# Substitutions in a nanobody directed at a plant TIR-like protein

The target is a Toll/interleukin-1 receptor-like protein from Brassicaceae.

Target sequence: MTSSSSLHCNVFLSFRGTDTRKTFISHLYQALVDRGITTFKDDETITIGKPFPQEILTAIQNSIFAIITISKNFASSMWCLIELQSIMKLQNRKQYVIVPIFYGVKPSDLRDEEGDFLKQLKQLKEGDFLKQLKEGDISSFVEEVLKWKAALKNVSTLQGKNPTDL

Starting nanobody, numbered sequentially along the chain: QVQLVESGGGLVQAGGSLRLSCAASGFTVSSYNMYWYRQAPGKEREWVAAILSNDGSTRYADSVKGRFTISRDNAKNTVYLQMNSLKPEDTAVYYCNVLILSSISGEPDYWGQGTQVTVSA

This is the structural model for those sequences.
């Protein structure tokens, strides 16, 4: 019975690596590990032309905490949006805790109908989305973008932290 | 195809015990967090217990802590809920649940049909 079962995690970390300083994410990860908390930190190595990895979905569903670092260009990353939407499917589980970190942004920015997040969503391409679907999956890009917009608004209403609170 | 089948419910006197079973197929119970929920008439479905895939640790709602025990038998691919010191307020339909994110767009929750537990005064 060792911690070598790190494939099953208590905490899932979601972040956009290009927006966040490596030292911030590394310190957060290390602080969790130092407290004995099994933590999944996404390896941002994406293979073009392959569906969104099942191992990421598995890590999300088996966590009990999701820490989502929402940064300036978060909604430019379809990967981050897929993670966000998947995490928000667990929102109503009483034992599941979602902790947003607003990294250089304010919660109100996510609700701003004329703001940068909505502009980022409008720039997403359907072809890129369809490449993330597994064989046999059926989904509408337009409907999924609406769900991502709703997920951004929803996460902005949760009790969040900023980097200085850590 | 994911399927959950609960059994073991029934009528029992207050202070009594029951053991519920959830036979799973289409997935391995040890690979996923497994849950018990219950729903009393006219109330919302409420969480009761969980067994975590990562280390087999267990979690309980305050209302059942110390009286209920969740466990699993990996060889039989089955999850159990041992209910002791039952009270009339434990009367509900009990549901087994697993969350499986197999698609970026699909509904992830799978539920059994439920088993009725009735605790008489």
């Amino acid at each position: 019975m060792t911690s070598s079962s790190s494939l099953h995690c208590n905490v899932f970390l979601s972040f956009r690596g290009t927006d966040t300083r490596k030292t911030f994410i590394s310190h957060l990860y290390q602080a969790l590990v130092d407290r004995g908390i099994t933590t999944f930190k996404d390896d941002e190595t994406i293979t073009i032309g392959k569906p969104f990895p099942q191992e990421i979905l598995t890590a999300i569903q088996n966590s009990i905490f999701a820490i989502i670092t929402i940064s300036k260009n978060f909604a430019s990353s379809m990967w981050c949006l897929i993670e966000l939407q998947s995490i928000m499917k667990l929102q109503n589980r009483k034992q599941y805790v979602i902790v947003p970190i607003f990294y250089g942004v304010k919660p109100s920015d996510l609700r701003d109908e004329e703001g940068d997040f909505l502009k980022q969503l409008k720039q997403l391409k359907e072809g890129d989305f369809l490449k993330q679907l597994k064989e046999g999956d059926i989904s509408s890009f337009v409907e999924e973008v609406l769900k991502w917009k709703a997920a951004l608004k929803n996460v902005s209403t949760l009790q969040g932290k900023n980097p200085t609170d850590l | 195809q994911v399927q959950l089948v609960e059994s073991g419910g029934g009528l029992v006197q207050a202070g009594g015990s029951l053991r519920l079973s959830c036979a799973a197929s289409g997935f391995t119970v040890s690979s996923y967090n497994m849950y018990w929920y219950r729903q009393a008439p006219g109330k919302e479905r409420e969480w009761v217990a969980a067994i975590l895939s990562n280390d087999g640790s267990t979690r309980y709602a305050d209302s059942v802590k110390g009286r209920f025990t969740i466990s699993r038998d990996n060889a039989k691919n089955t999850v159990y809920l041992q209910m002791n010191s039952l009270k009339p307020e434990d009367t509900a339909v009990y549901y087994c649940n697993v969350l499986i994110l197999s698609s970026i767009s699909g509904e992830p929750d799978y539920w059994g049909q439920g088993t009725q537990v009735t605790v008489s005064a």

Every structure and binding outcome here was computed, and none was measured.

## 1. D55A + S102Q + P108T

In the binder, Asp55 of CDR2 had no stable contact. In CDR3, the Ser102 backbone hydrogen-bonded to target Lys134, and Pro108 lay against target Lys89. Predicted affinity improved over the starting design, and this mutant became the parent, the design on which further substitutions were made.

Ala55 grazed target His8, Gln102 grazed target Leu57, and Thr108 still lay against Lys89. Binder Asn54 and Gly106 lost hydrogen bonds, and binder Ile104 left target Gln132. These contacts did not explain the gain, nor could any single substitution be credited.

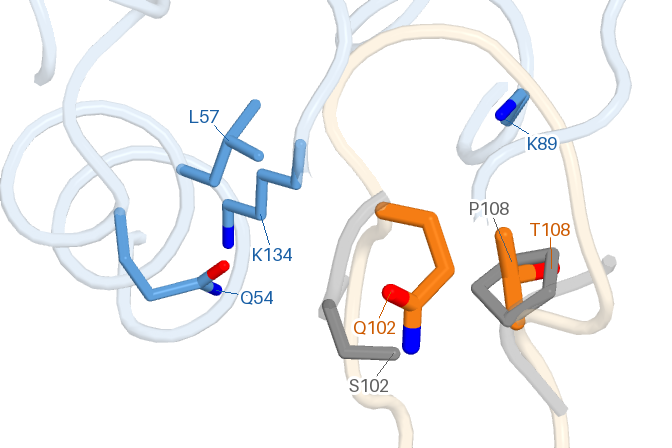
S102Q and P108T near target Gln54, Leu57, Lys89 and Lys134, with old side chains gray, new ones orange and target residues blue. Only one of the repeated predictions is pictured each time, with dashes for its possible hydrogen bonds; the description keeps to bonds found in a majority of the models.

## 2. N97E

Binder Asn97, at the base of CDR3, hydrogen-bonded to target Arg93. Bearing N97E, the binder was predicted to bind less strongly, and the parent was kept.

Glu97 formed a salt bridge with Arg93. Binder Asp109 already paired with that arginine, so another carboxylate may have added little, though the contacts left the decline unexplained.

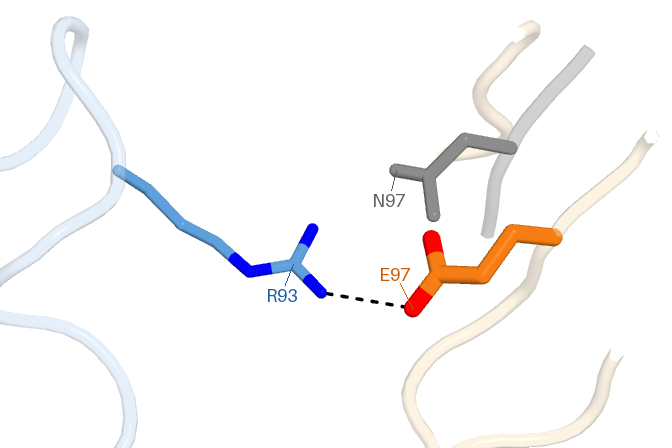
N97E beside target Arg93.

## 3. L101P + S103L + D109Q

In CDR3, Leu101 packed against target Leu57, Ile60 and Gln61, and its backbone hydrogen-bonded to target Gln54 and Gln61. Binder Ser103 made only glancing contacts, while Asp109 formed the salt bridge to target Arg93. Computed affinity fell sharply relative to the parent, which was retained.

No reliable bound structure emerged. Proline lacks a backbone NH and glutamine lacks a charge, so either could have undone an anchor, but the substitutions were not separated.

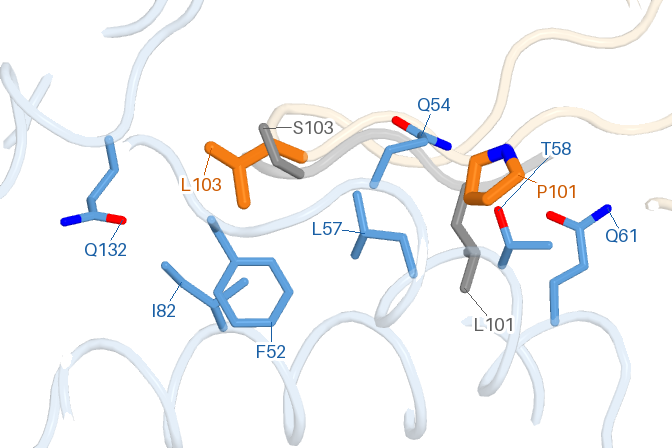
L101P and S103L among target residues including Gln54, Leu57 and Gln61.

## 4. S53I + L99T

Ser53 of CDR2 hydrogen-bonded to target Asn62, and Leu99 of CDR3 packed against target Gln61, Leu90 and Arg93. In the model, this mutant engaged the target less strongly than the parent did, and it was set aside.

Ile53 packed against target His8 and Asn62, exchanging the Asn62 hydrogen bond for a backbone bond to His8. Thr99 reached only Leu90, and binder Asn97 lost its bond to Arg93. Despite new contacts elsewhere, the shorter, more polar threonine may have left its site underfilled.

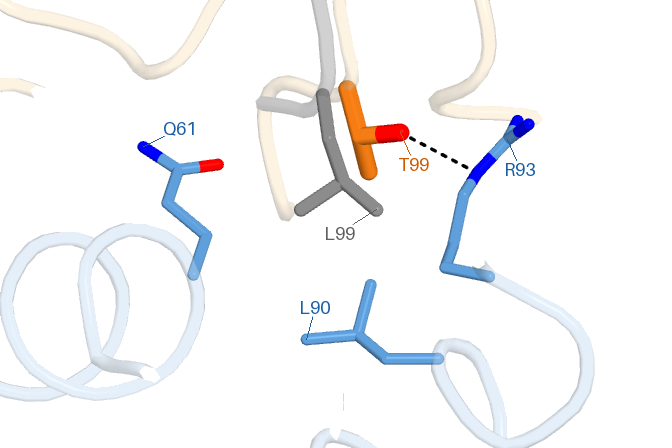
L99T with target Gln61, Leu90 and Arg93.

## 5. L99G

This substitution removed the binder side chain lying against target Gln61, Leu90 and Arg93. Versus the parent, the mutant was predicted to be much the weaker binder, and it was discarded.

It could not be placed on the target with confidence. Because Leu99 alone had changed, the result suggested that nonpolar bulk there supported the interface, although glycine could also have loosened the loop.

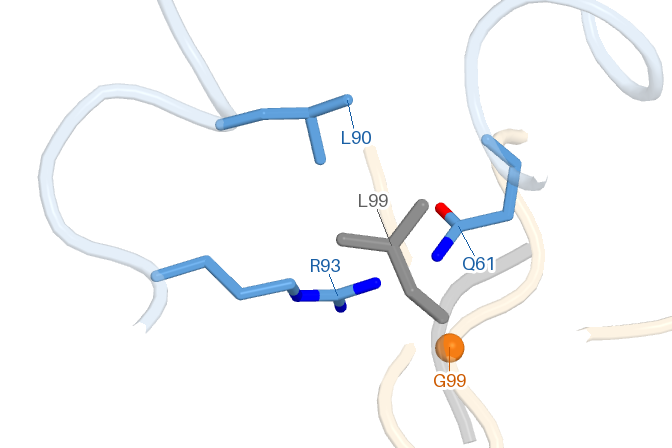
L99G with target Gln61, Leu90 and Arg93.

## 6. L99K + L101G + D109N

Binder Leu99 and Leu101 packed on the target surface spanning Leu57, Ile60, Gln61 and Leu90, while binder Asp109 paired with target Arg93. Predicted affinity diminished greatly, and the parent stood.

The binding mode became uncertain. Lysine introduced a positive charge near Arg93, glycine removed a hydrophobic side chain, and asparagine removed a negative charge. Any of these might have contributed.

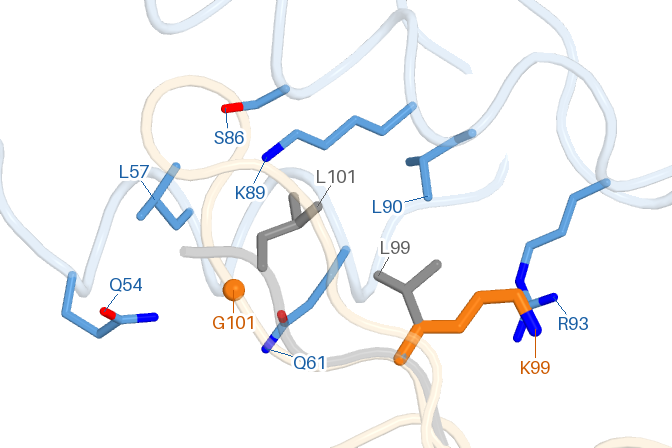
L101G and L99K, overlaid on the parent's pose, near target Leu57, Gln61, Leu90 and Arg93.

## 7. S31R

Ser31 of CDR1 hydrogen-bonded through its backbone to target Asn62. With S31R, the binder was expected to bind with about the same strength, and the parent was kept.

Arg31 preserved the bond, while binder Ile104 lost contact with target Ile82. A main-chain interaction can survive a very different side chain, which probably explained the tolerance.

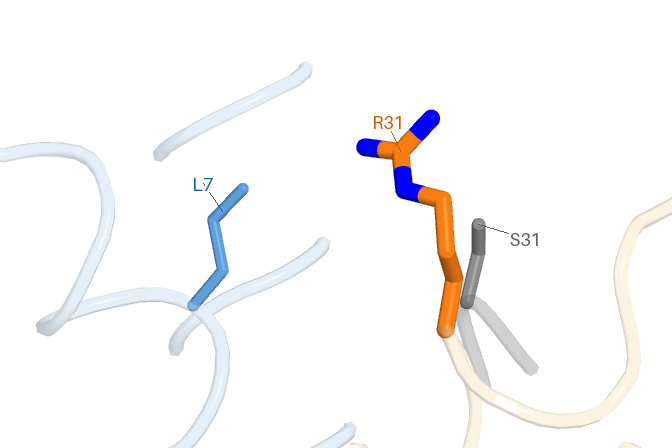
S31R near target Leu7.

## 8. N33Y

Asn33 of CDR1 lay against target Asn62, and hydrogen bonds between them involved both backbones. Following N33Y, modelled affinity decreased steeply, so the substitution was dropped.

No dependable complex was obtained. A compact amide can both donate and accept hydrogen bonds at close range, and the tyrosine ring was probably too large to take its place.

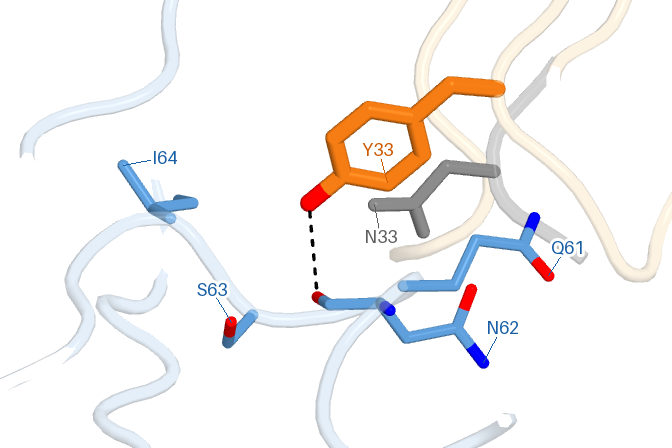
N33Y beside target Gln61, Asn62, Ser63 and Ile64.

## 9. L52F + L99D + T108P

Leu52 of CDR2 packed against target Ile64, binder Leu99 against target Gln61, Leu90 and Arg93, and binder Thr108 against target Lys89. The mutant was predicted to engage the target far less strongly than the parent, which remained in place.

Its position on the target was unresolved. Pro108 had been accommodated in the starting design, so suspicion fell on the bulkier Phe52 or on Asp99, which brought a charge to a site suited to nonpolar packing.

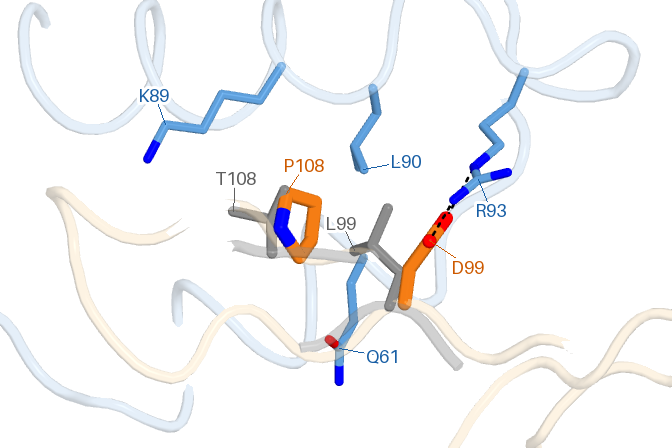
L99D and T108P near target Gln61, Lys89, Leu90 and Arg93.

## 10. Y32L + N33Q + L99D

In CDR1, Tyr32 rested on target Gln61 and Asn33 bonded to target Asn62. Binder Leu99 lay against target Gln61, Leu90 and Arg93. Against the parent, this was computed to be a far weaker binder, and it was not kept.

Again no credible binding mode was found. Glutamine's extra methylene may have misplaced the amide, but the missing aromatic ring and the charge at position 99 were also possible causes.

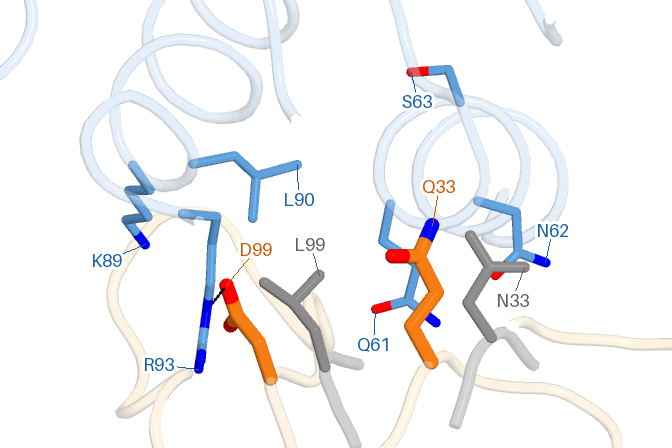
N33Q and L99D near target Gln61, Asn62, Leu90 and Arg93.

## 11. E107A

Glu107 of CDR3 had no persistent contact with the target. Predicted affinity improved over the parent, and this mutant replaced it.

Ala107 only brushed target Lys89, but the backbone of binder Ser105 gained a hydrogen bond to that lysine. Binder Ile104 shifted from target Phe129 and Leu133 toward Gln132. The benefit was probably indirect, with removal of an unpaired carboxylate letting the loop settle differently.

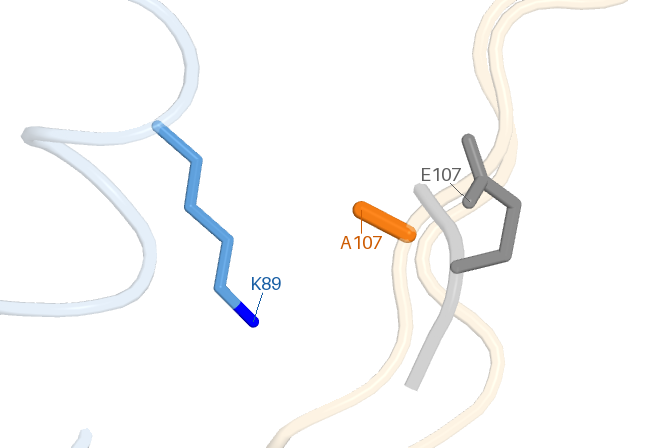
E107A near target Lys89.

## 12. L99R + I100Y

In the new parent, Leu99 packed against target Leu90 and Arg93, and binder Ile100 grazed target Gln61. Bearing these substitutions, the binder was predicted to bind much less strongly, and both were discarded.

No trustworthy structure resulted. Arg99 may have been repelled by target Arg93, consistent with the earlier lysine mutant, although crowding by Tyr100 could not be excluded.

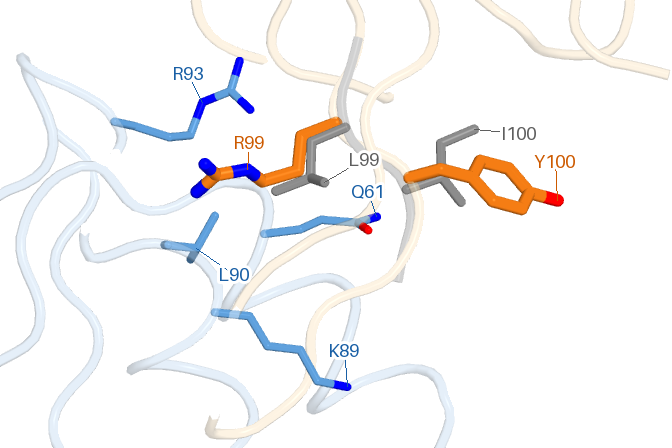
L99R and I100Y, overlaid on the parent's pose, near target Gln61, Lys89, Leu90 and Arg93.

## 13. L99F + I100V

The same binder residues were replaced: Leu99, against target Leu90 and Arg93, and Ile100, at the edge of target Gln61. Computed affinity increased, and the mutant became the parent.

Phe99 reached Gln61 as well as Leu90 and Arg93, while Val100 still only grazed Gln61. Binder Ser105 gained a hydrogen bond to target Asp137. The broad, uncharged ring plausibly filled a site where smaller or charged residues had fared poorly, though it was never tested without Val100.

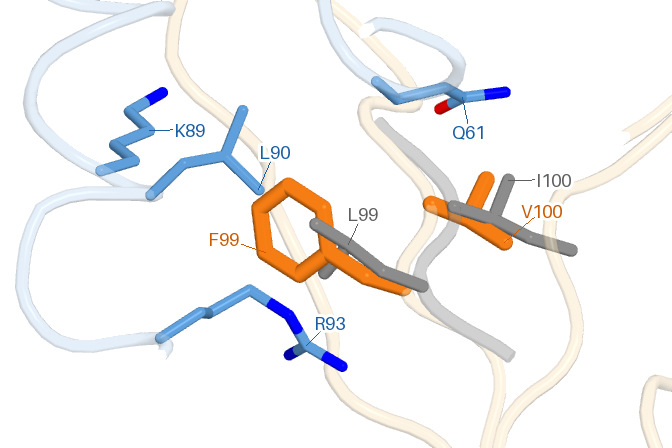
L99F and I100V with target Gln61, Lys89, Leu90 and Arg93.

## 14. Q102G + S105G

In this parent, the Gln102 backbone bonded to target Lys134. Binder Ser105 bonded to target Lys89 through its backbone and to target Asp137 and Ser139 through its hydroxyl. The modelled mutant engaged the target less strongly than the parent did, and it was set aside.

Both glycines kept their backbone bonds, but the hydroxyl's bonds disappeared, as did the backbone bond from binder Ile104 to Lys89. Lost polar contacts and a more flexible loop may both have contributed.

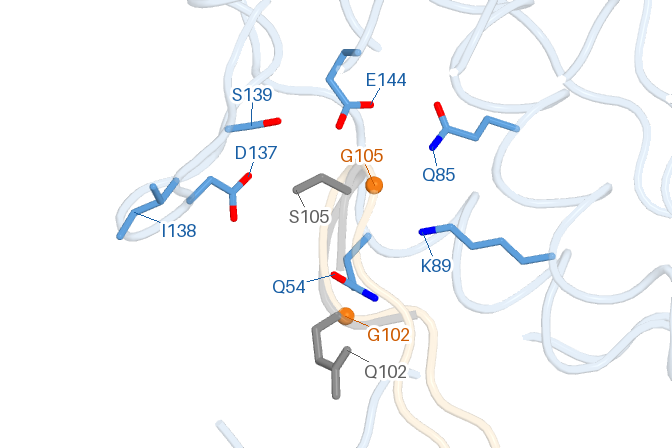
S105G and Q102G near target residues including Gln54, Lys89, Asp137 and Ser139.

## 15. A50Q + N97E + S105G

Ala50 of CDR2 made no lasting contact. Binder Asn97 bonded to target Arg93, and binder Ser105 to target Lys89, Asp137 and Ser139. Versus the parent, which was retained, the mutant was predicted to be the weaker binder.

Gln50 skimmed target Ile64 and Gln95, and Glu97 formed a salt bridge with Arg93. Gly105 had no stable contact, and binder Ile104 lost its bond to Lys89. A looser loop tip was a possible cause.

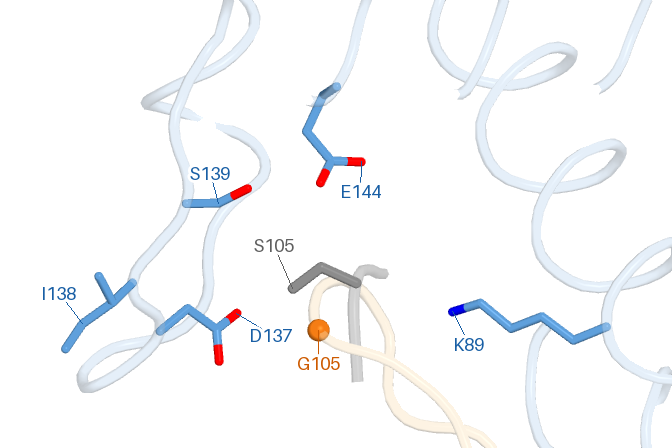
S105G near target Lys89, Asp137, Ser139 and Glu144.

## 16. N97E + S103G + S105G

Binder Asn97 and Ser105 had the bonds just described, while binder Ser103 lightly touched target Leu57, Lys89, Lys134 and Asp137. Predicted affinity was roughly retained, and the parent was unchanged.

Glu97 again paired with target Arg93, and both glycines made only slight contacts. Binder Ile104 lost its bond to Lys89 and its packing on target Phe52, but binder Phe99 and Leu101 gained packing against target Lys89 and Ser86, respectively. This repacking may have compensated, implying that the Ser105 hydroxyl was not indispensable.

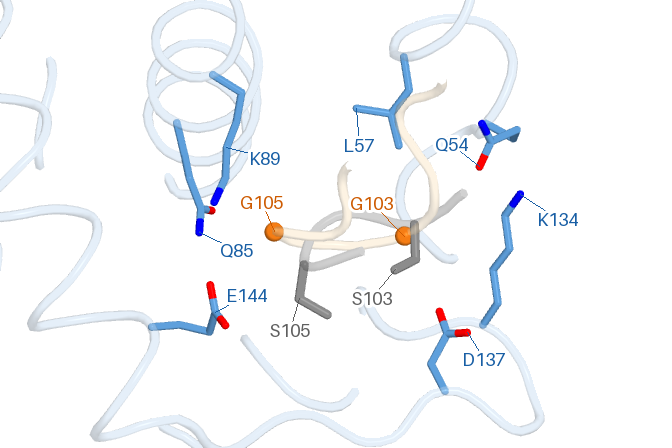
S105G and S103G near target Leu57, Lys89, Lys134 and Asp137.

## 17. A50Q + S103G

Binder Ala50 had no steady partner, and binder Ser103 only skirted target Leu57, Lys89, Lys134 and Asp137. With both substitutions, the binder was expected to bind with essentially unchanged strength, and the parent was kept.

Gln50 and Gly103 made only marginal contacts. Elsewhere, gains and losses appeared to offset each other: for example, binder Tyr37 gained a hydrogen bond to target Gln95, while binder Leu52 left target Ile64.

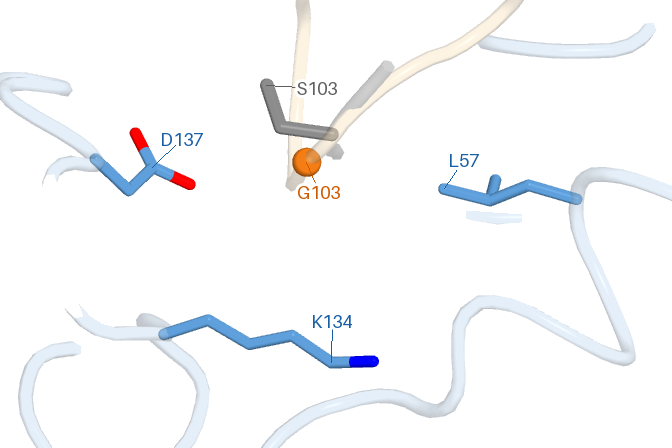
S103G near target Leu57, Lys134 and Asp137.

## 18. N97E

Binder Asn97, hydrogen-bonded to target Arg93, was replaced alone in the Phe99-containing parent. Modelled affinity was approximately maintained, and the substitution was not adopted.

Glu97 formed its salt bridge, but the binder's framework residue Tyr37 lost its hydrogen bond to Arg93. The arginine seemed to exchange partners without net benefit. In neither parent did the added salt bridge raise predicted affinity.

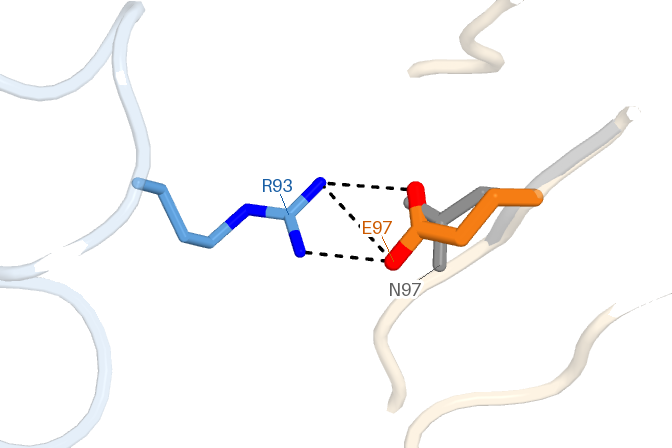
N97E beside target Arg93.

## What the predictions favored

The best design was mutant 13, carrying D55A + L99F + I100V + S102Q + E107A + P108T. It had a confidently modelled interface and was predicted to bind far more strongly than the starting nanobody.

Final sequence: QVQLVESGGGLVQAGGSLRLSCAASGFTVSSYNMYWYRQAPGKEREWVAAILSNAGSTRYADSVKGRFTISRDNAKNTVYLQMNSLKPEDTAVYYCNVFVLQSISGATDYWGQGTQVTVSA

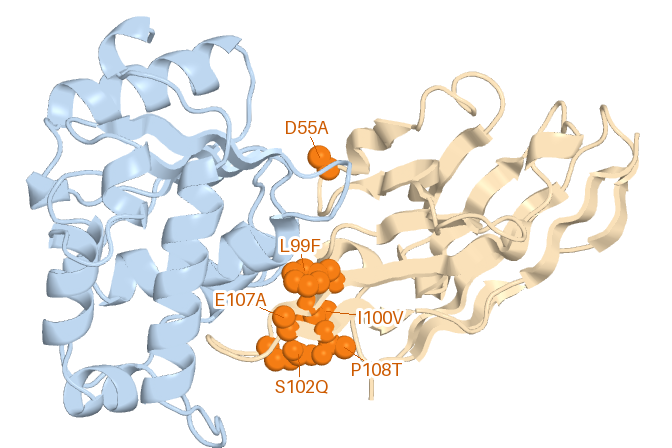
The final complex, with the target pale blue, the binder pale orange and side chains that differ from the start as orange spheres.

The predictions favored hydrophobic CDR3 side chains against the target's helices. Binder position 99 suited a large nonpolar residue, with phenylalanine covering target Gln61, Leu90 and Arg93. Binder Leu101 lay on target Leu57 and Ile60, and binder Ile104, which was never varied, lay among target Phe52, Ile82, Phe129 and Leu133.

Around this core, the favored design kept a compact Asn33 against target Asn62, and Tyr37, Asn97 and Asp109 around target Arg93. Its Ser105 bonded to target Lys89, Asp137 and Ser139, although that serine could be lost in one combination. Alanine was preferred to glutamate at binder position 107, while positions 31, 50 and 103 tolerated some change.

The predictions argued against small or charged residues at binder position 99, a larger residue at 33 and an extra carboxylate at 97. They also disfavored replacing Leu101 and Asp109 together, though the separate contributions of those residues remained unknown.